# Designing a minibinder against an Smr domain-containing protein

The target is an Smr domain-containing protein from Eubacteriales.

Target sequence: MHISKTGSVLEADLHGLTAEDAKRRLEHLLSHAGPQVREIRVIHGYNGGQALRDMVRVRLKHPRIASKLVTLNPGETRLLLSPPDKKQGR

Starting binder sequence: NFLSADERRNLVYEEQIQEVVRRAKRARSDRQIIRLIKALLRVIATQEGVSPRKLRRILRKAERDFRVFRRRSGLESERFAAFLRRLKRLVMAQ

The predicted pose of the binder on its target:
Amino acid sequence: MHISKTGSVLEADLHGLTAEDAKRRLEHLLSHAGPQVREIRVIHGYNGGQALRDMVRVRLKHPRIASKLVTLNPGETRLLLSPPDKKQGR
Amino acid sequence: NFLSADERRNLVYEEQIQEVVRRAKRARSDRQIIRLIKALLRVIATQEGVSPRKLRRILRKAERDFRVFRRRSGLESERFAAFLRRLKRLVMAQ
């Protein structure tokens, strides 16, 4: 998983990972992202088929995720983060 | 200053509206522009949890309204962006 940071945004490129491996790494990233991180831009593309996209959009759950945004770019999902001292719902 | 999740979501919607405006300049037909409008509204409707039945009604209205808009205004970018923002508000009012 390739990670880059610009300001308060992390970009996580899942290229080449299985859905289960990517899920584990994203959960770890979300648990360890500092309070200054406001967004994780997940690049899941089409190379892994729909499995990575569906894992990110449907199966991934974490208290730091305030919302998941779909855009006109089908290869990305934007995870908007709450501050770590706030409990997200489920 | 920290933008809320809602404020960031609204900025993302504005980015998508501007992307439709840019792609519409390169479209070869009004049919291609209507497909872009519908793609935008589906993205917003998915995020806002709008039912498929309500979305179908909105998509039909959007196509009719675009035909009126197109005859009256052409595709001047600021007018078209305002038109798209109006359609976004219809989706969000559901």
């Amino acid at each position: 998983m390739h990670i880059s940071k610009t300001g308060s945004v992390l970009e996580a490129d899942l290229h080449g990972l299985t859905a289960e491996d990517a899920k584990r790494r994203l959960e770890h990233l979300l648990s360890h992202a500092g309070p200054q991180v406001r967004e994780i831009r997940v690049i899941h593309g089409y190379n892994g088929g729909q499995a990575l996209r569906d894992m990110v959009r449907v199966r991934l759950k974490h208290p730091r995720i305030a919302s998941k945004l779909v855009t006109l770019n089908p290869g990305e999902t934007r995870l908007l983060l709450s501050p770590p001292d706030k409990k997200q719902g489920r | 200053n920290f933008l809320s999740a809602d404020e960031r979501r609204n900025l993302v919607y504005e980015e998508q509206i501007q992307e439709v405006v840019r792609r519409a300049k390169r479209a070869r037909s009004d049919r291609q522009i209507i497909r872009l409008i519908k793609a935008l509204l589906r993205v917003i409707a998915t995020q806002e949890g709008v039912s498929p039945r309500k979305l179908r009604r909105i998509l039909r209205k959007a196509e009719r309204d675009f035909r009126v808009f197109r005859r009256r205004s052409g595709l001047e970018s600021e007018r078209f962006a305002a038109f798209l923002r109006r359609l976004k508000r219809l989706v969000m009012a559901q």

All structures and binding outcomes here are in silico predictions from a model, not measurements.

## The start of helix 1

The first trial is R8D, in the binder's helix 1. R8 rests against the target's R38 and L80 and hydrogen-bonds to the backbone of its L81. Predicted binding is essentially unchanged, so the starting design remains the baseline, the best design so far. The shorter aspartate keeps only the L80 contact, which suggests that the arginine's other interactions are dispensable here.

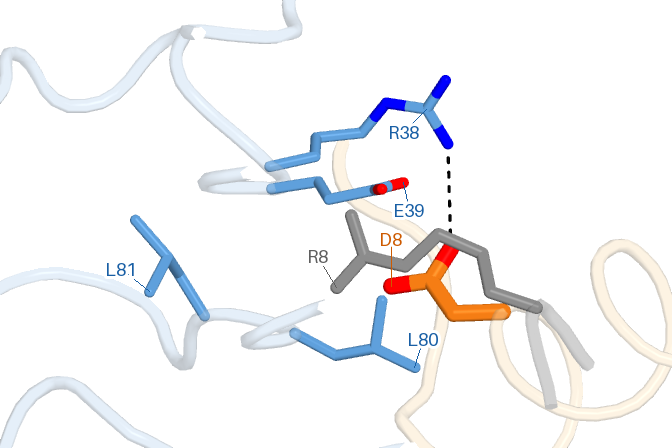
R8D is shown with the old side chain in gray, the new one in orange, and target residues R38, E39, L80 and L81 in blue. Throughout, dashed lines are the polar contacts of just the one model drawn; only those that persist from model to model count as bonds in the text.

A5L enlarges a helix 1 alanine that only grazes the target's A66, S67 and L80. The variant is predicted to bind far better and becomes the baseline. Leucine packs against all three strand residues, probably burying surface that a single methyl group leaves uncovered.

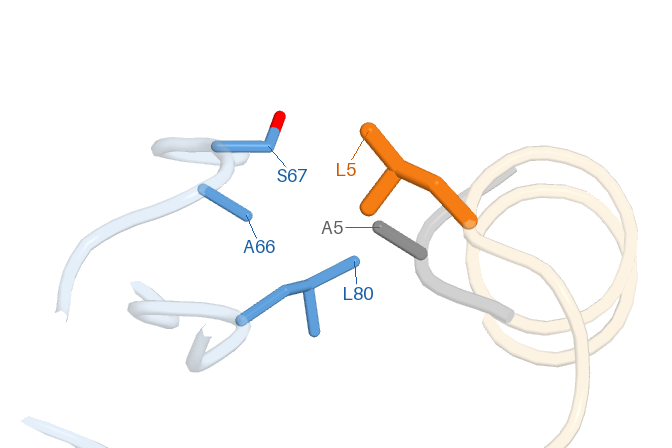
A5L is shown beside target residues A66, S67 and L80.

## Helix 2 against the target's strand and loop

V43R replaces a helix 2 valine that lies against the target's loop residue T71. Predicted binding is much weaker, and valine stays. The model cannot place this variant reliably on the target, so its contacts are unknown. A long, charged side chain plausibly fits poorly where a compact, nonpolar one sat.

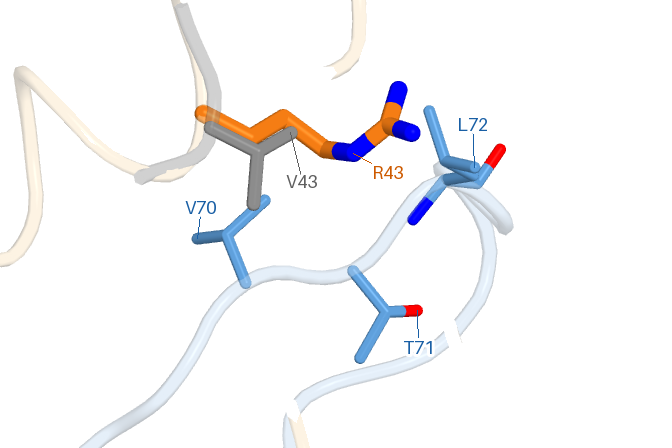
V43R is overlaid on the baseline's pose, with target residues V70, T71 and L72.

One turn along, Q47Y changes a glutamine that touches the target's L69. Predicted affinity decreases sharply, and the replacement is dropped. Tyrosine still touches L69, so the contacts do not explain the loss, though its rigid ring may be too bulky beside the strand.

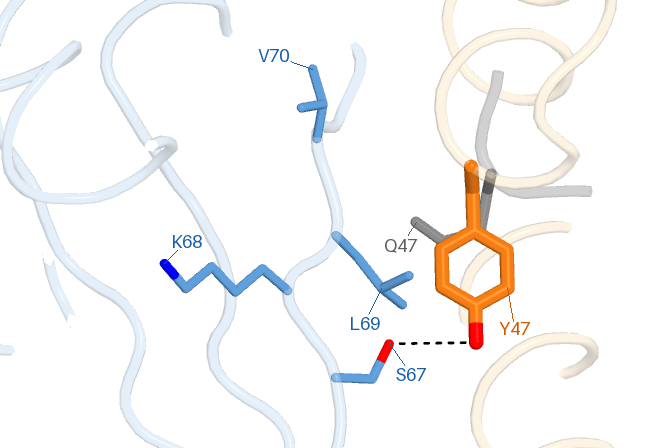
Q47Y is shown with target residues S67, K68, L69 and V70.

## The binder's N-terminal loop and the middle of helix 1

F2W enlarges an aromatic residue in the binder's N-terminal loop, where phenylalanine leans on the target's P83. The variant outperforms the baseline in silico and is carried forward, retaining A5L. Tryptophan spreads across the target's R38, L81, S82 and P83, while the backbone of binder N1 gains a hydrogen bond to R38. The larger ring covers more surface, although that alone does not establish the cause of the gain.

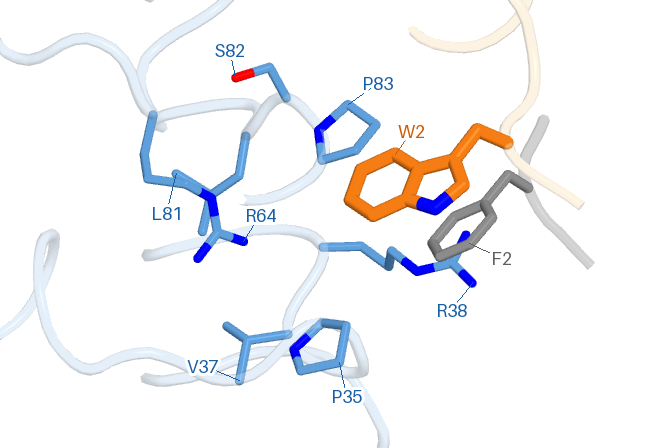
F2W is shown among target residues including R38, L81, S82 and P83.

E15R reverses the charge of a helix 1 glutamate that forms a salt bridge with the target's R78. Predicted binding is greatly reduced, so glutamate is kept. The new arginine pairs with the target's E39 but also sits close to the positive R78. The new salt bridge apparently cannot make up for turning an attraction into a repulsion.

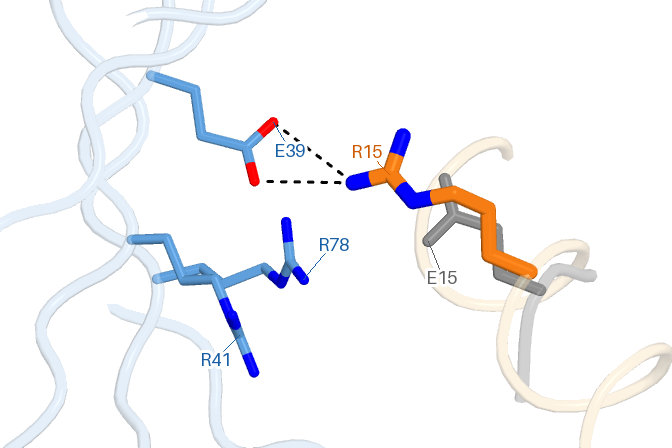
E15R is shown with target residues E39, R41 and R78.

## Helix 4 and the core of the interface

A82R places a charge in the binder's helix 4, at an alanine with no consistent target contact. Predicted affinity holds steady, and the baseline stands. Arginine finds no lasting partner on the target either, probably because it is too far away.

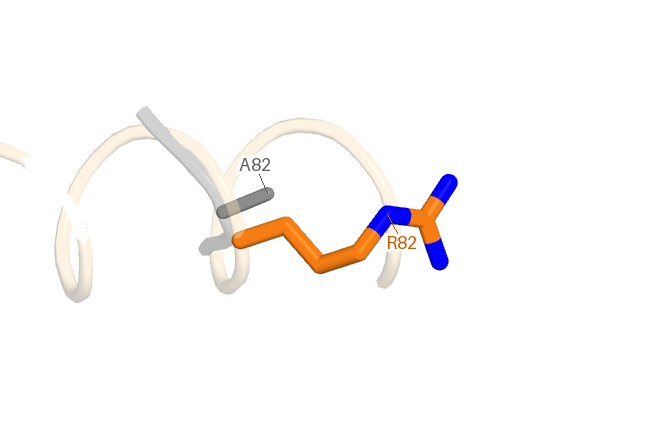
A82R is shown with no target residue near enough to draw.

Also in helix 4, E78A removes a binder glutamate that makes no persistent contact with the target. The variant is predicted to bind about as well and is not adopted. Alanine is equally unengaged, and the two trials together suggest that charge at these remote positions matters little.

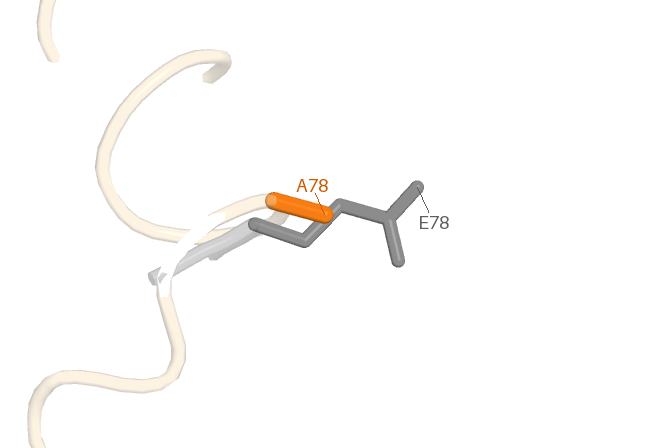
E78A is shown with no target residue within drawing range.

Back in helix 1, Q16K replaces a glutamine that nestles against the target's T71 and L72 and hydrogen-bonds to the L72 backbone. This variant underperforms severely in silico and is set aside. No dependable bound arrangement emerges for it. A likely reason is that glutamine's neutral amide can both donate and accept hydrogen bonds, whereas lysine's side chain only donates and carries a charge that is costly to bury.

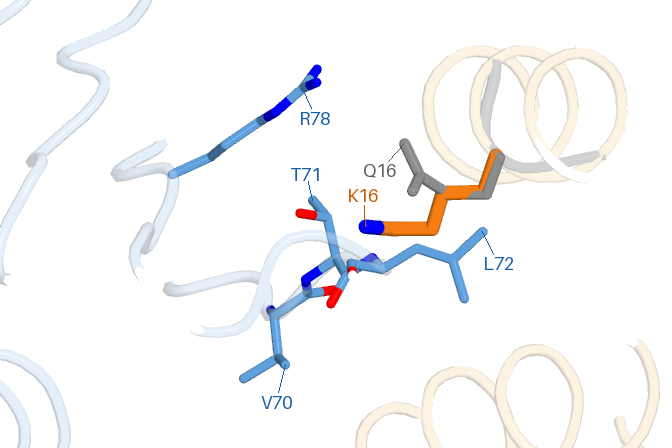
Q16K is overlaid on the baseline's pose, with target residues V70, T71, L72 and R78.

Q47N shortens the helix 2 glutamine that rests on the target's L69. Predicted binding is improved, and the baseline now carries F2W+A5L+Q47N. Asparagine keeps the L69 contact and adds a hydrogen bond to the backbone of target V70, which binder T46 now touches too. Being one methylene shorter seems to put the amide at a better distance from that backbone.

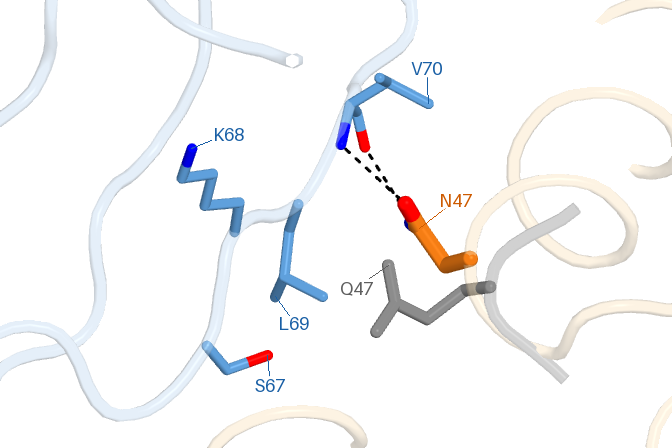
Q47N is shown beside target residues S67, K68, L69 and V70.

## Along the target's loops and neighboring strand

W2L puts a smaller, nonaromatic residue in the binder's N-terminal loop, where tryptophan covers the target's R38, L81, S82 and P83. Predicted binding is about the same, and tryptophan stays. Leucine holds no stable contact, although binder L5 picks up one with target S67. The contacts therefore do not explain the results at position 2: tryptophan's broad footprint can vanish at no evident cost.

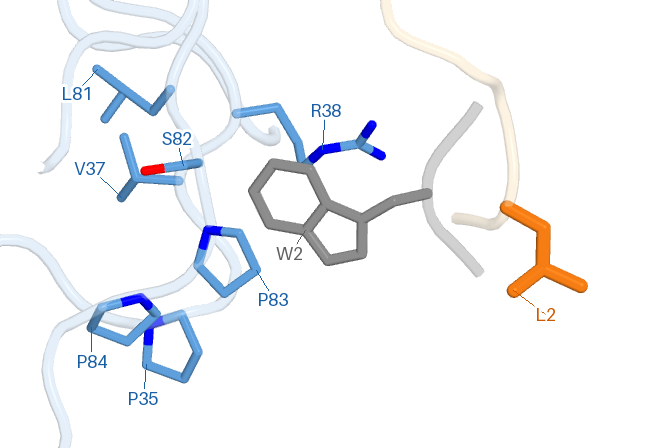
W2L is shown among target residues including R38, L81, S82 and P83.

N47M exchanges the helix 2 asparagine, which touches target L69 and bonds to the V70 backbone, for a flexible, nonpolar residue. Predicted affinity decreases, so asparagine remains. Methionine lies against both target residues, but the hydrogen bond is gone and binder R9 loses its contact with L69. Nonpolar packing appears to be an incomplete substitute for that bond.

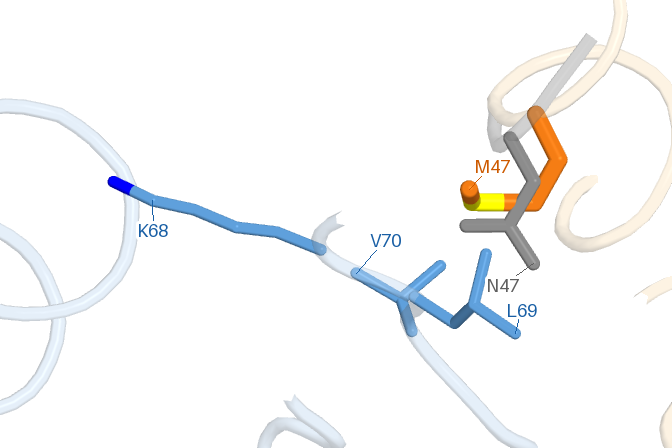
N47M is shown with target residues K68, L69 and V70.

In helix 1, E19I replaces a glutamate lying against the target's L72. There is no appreciable change in predicted binding, and the baseline is retained. Isoleucine touches the same leucine. Glutamate's methylene groups may already provide what packing is useful here, with its charge playing little part.

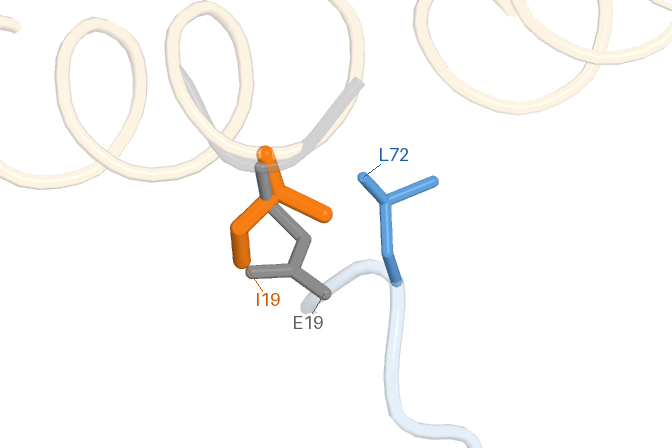
E19I is shown next to target residue L72.

R9Q neutralizes a helix 1 arginine that leans on the target's L69. The variant performs on a par with the baseline in silico and is not carried forward. Glutamine keeps that contact and hydrogen-bonds to target S67, which binder L5 now also touches. The added bond may do little more than replace one to water.

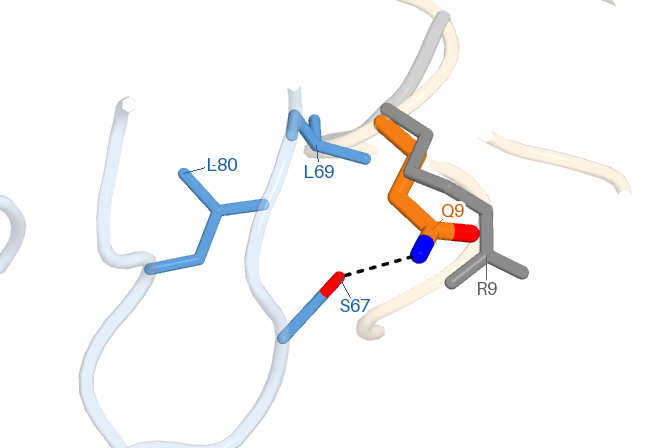
R9Q is shown with target residues S67, L69 and L80.

## Around the target's V70 and L72

A39I adds bulk to a helix 2 alanine that only brushes the target's L72. Predicted affinity stays level, and alanine is kept. Isoleucine also scarcely reaches L72. Compared with A5L, this suggests that enlarging an alanine pays only when the added atoms actually settle against the target.

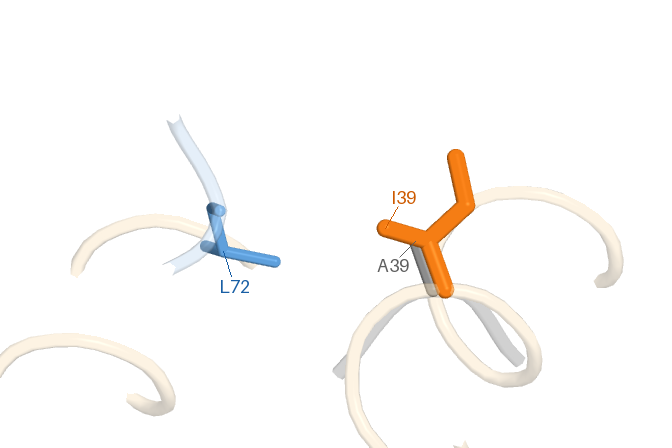
A39I is shown with target residue L72.

V20A trims a helix 1 valine in marginal contact with the same target leucine. Predicted binding is effectively unchanged, as is the baseline. Alanine remains at the fringe of L72, while binder L40 gains packing against that residue and binder Q16 loses it. These shifts may offset each other.

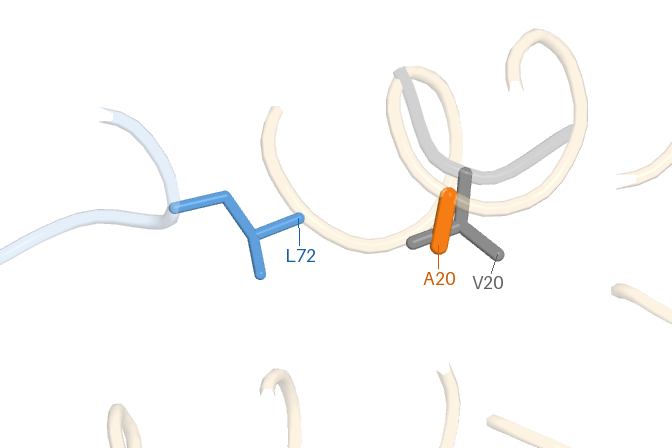
V20A is shown near target residue L72.

N47I puts a branched, nonpolar side chain in place of the helix 2 asparagine that contacts target L69 and hydrogen-bonds to the V70 backbone. The variant is predicted to bind worse and is discarded. Isoleucine packs against L69 and V70, but its side chain cannot make the bond. This echoes the methionine result and strengthens the inference that a well-placed amide matters here.

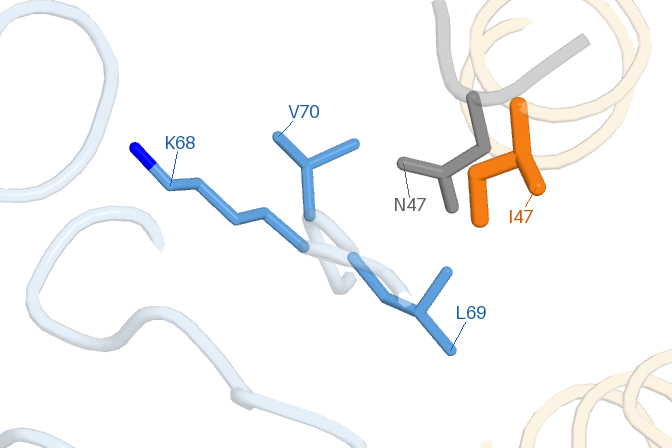
N47I is shown with target residues K68, L69 and V70.

R23K swaps one positive residue for another in helix 1, where arginine just skims the target's L72. Predicted binding is neither stronger nor weaker, and arginine stays. Lysine makes no sustained target contact, consistent with a peripheral position that contributes little.

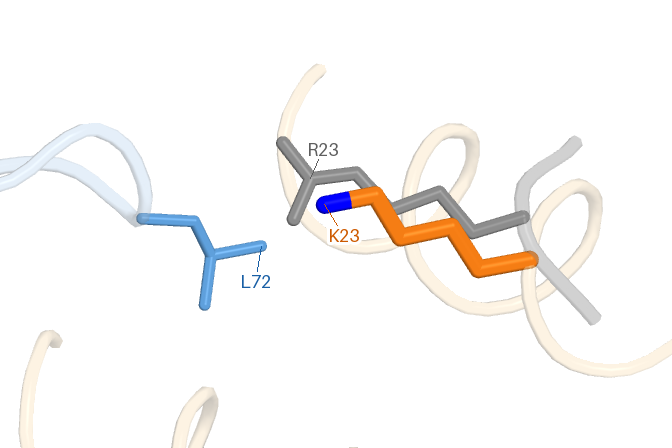
R23K is shown together with target residue L72.

## What the target wants from a binder

The best design in the series carries F2W+A5L+Q47N. It is predicted to bind far better than the starting design, and its interface is modelled with confidence.

Final binder sequence: NWLSLDERRNLVYEEQIQEVVRRAKRARSDRQIIRLIKALLRVIATNEGVSPRKLRRILRKAERDFRVFRRRSGLESERFAAFLRRLKRLVMAQ

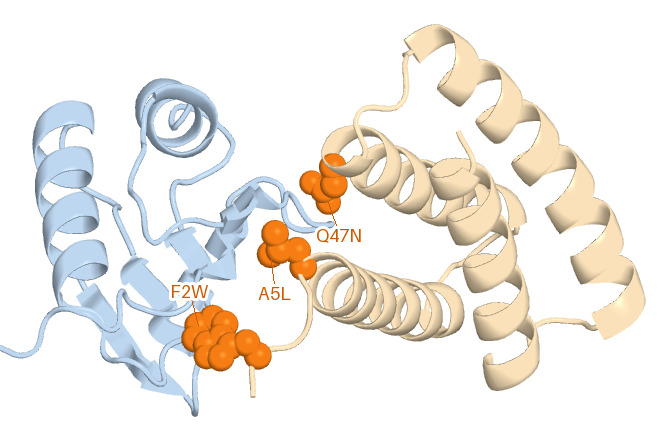
The whole final complex is shown with the target in pale blue, the binder in pale orange and the side chains of F2W+A5L+Q47N as orange spheres.

The predictions favor a binder whose first two helices cover the target from A66 to L72 and reach its R78 and L80. On binder helix 1, they favor leucine over alanine at position 5 for nonpolar packing, a negative glutamate at 15 opposite target R78, and a neutral glutamine at 16 to bond with the target's L72 backbone. On helix 2, they favor a compact valine at 43 and a short asparagine at 47 that bonds with the target's V70 backbone. At binder position 2, tryptophan is preferred to phenylalanine, although leucine does about as well as tryptophan.

The predictions argue against a positive charge at binder positions 15, 16 and 43, and against tyrosine or a nonpolar substitute for asparagine at 47. They are largely indifferent to the replacements tried at binder positions 8, 9, 19, 20, 23, 39, 78 and 82, though each of those was tested with only one alternative.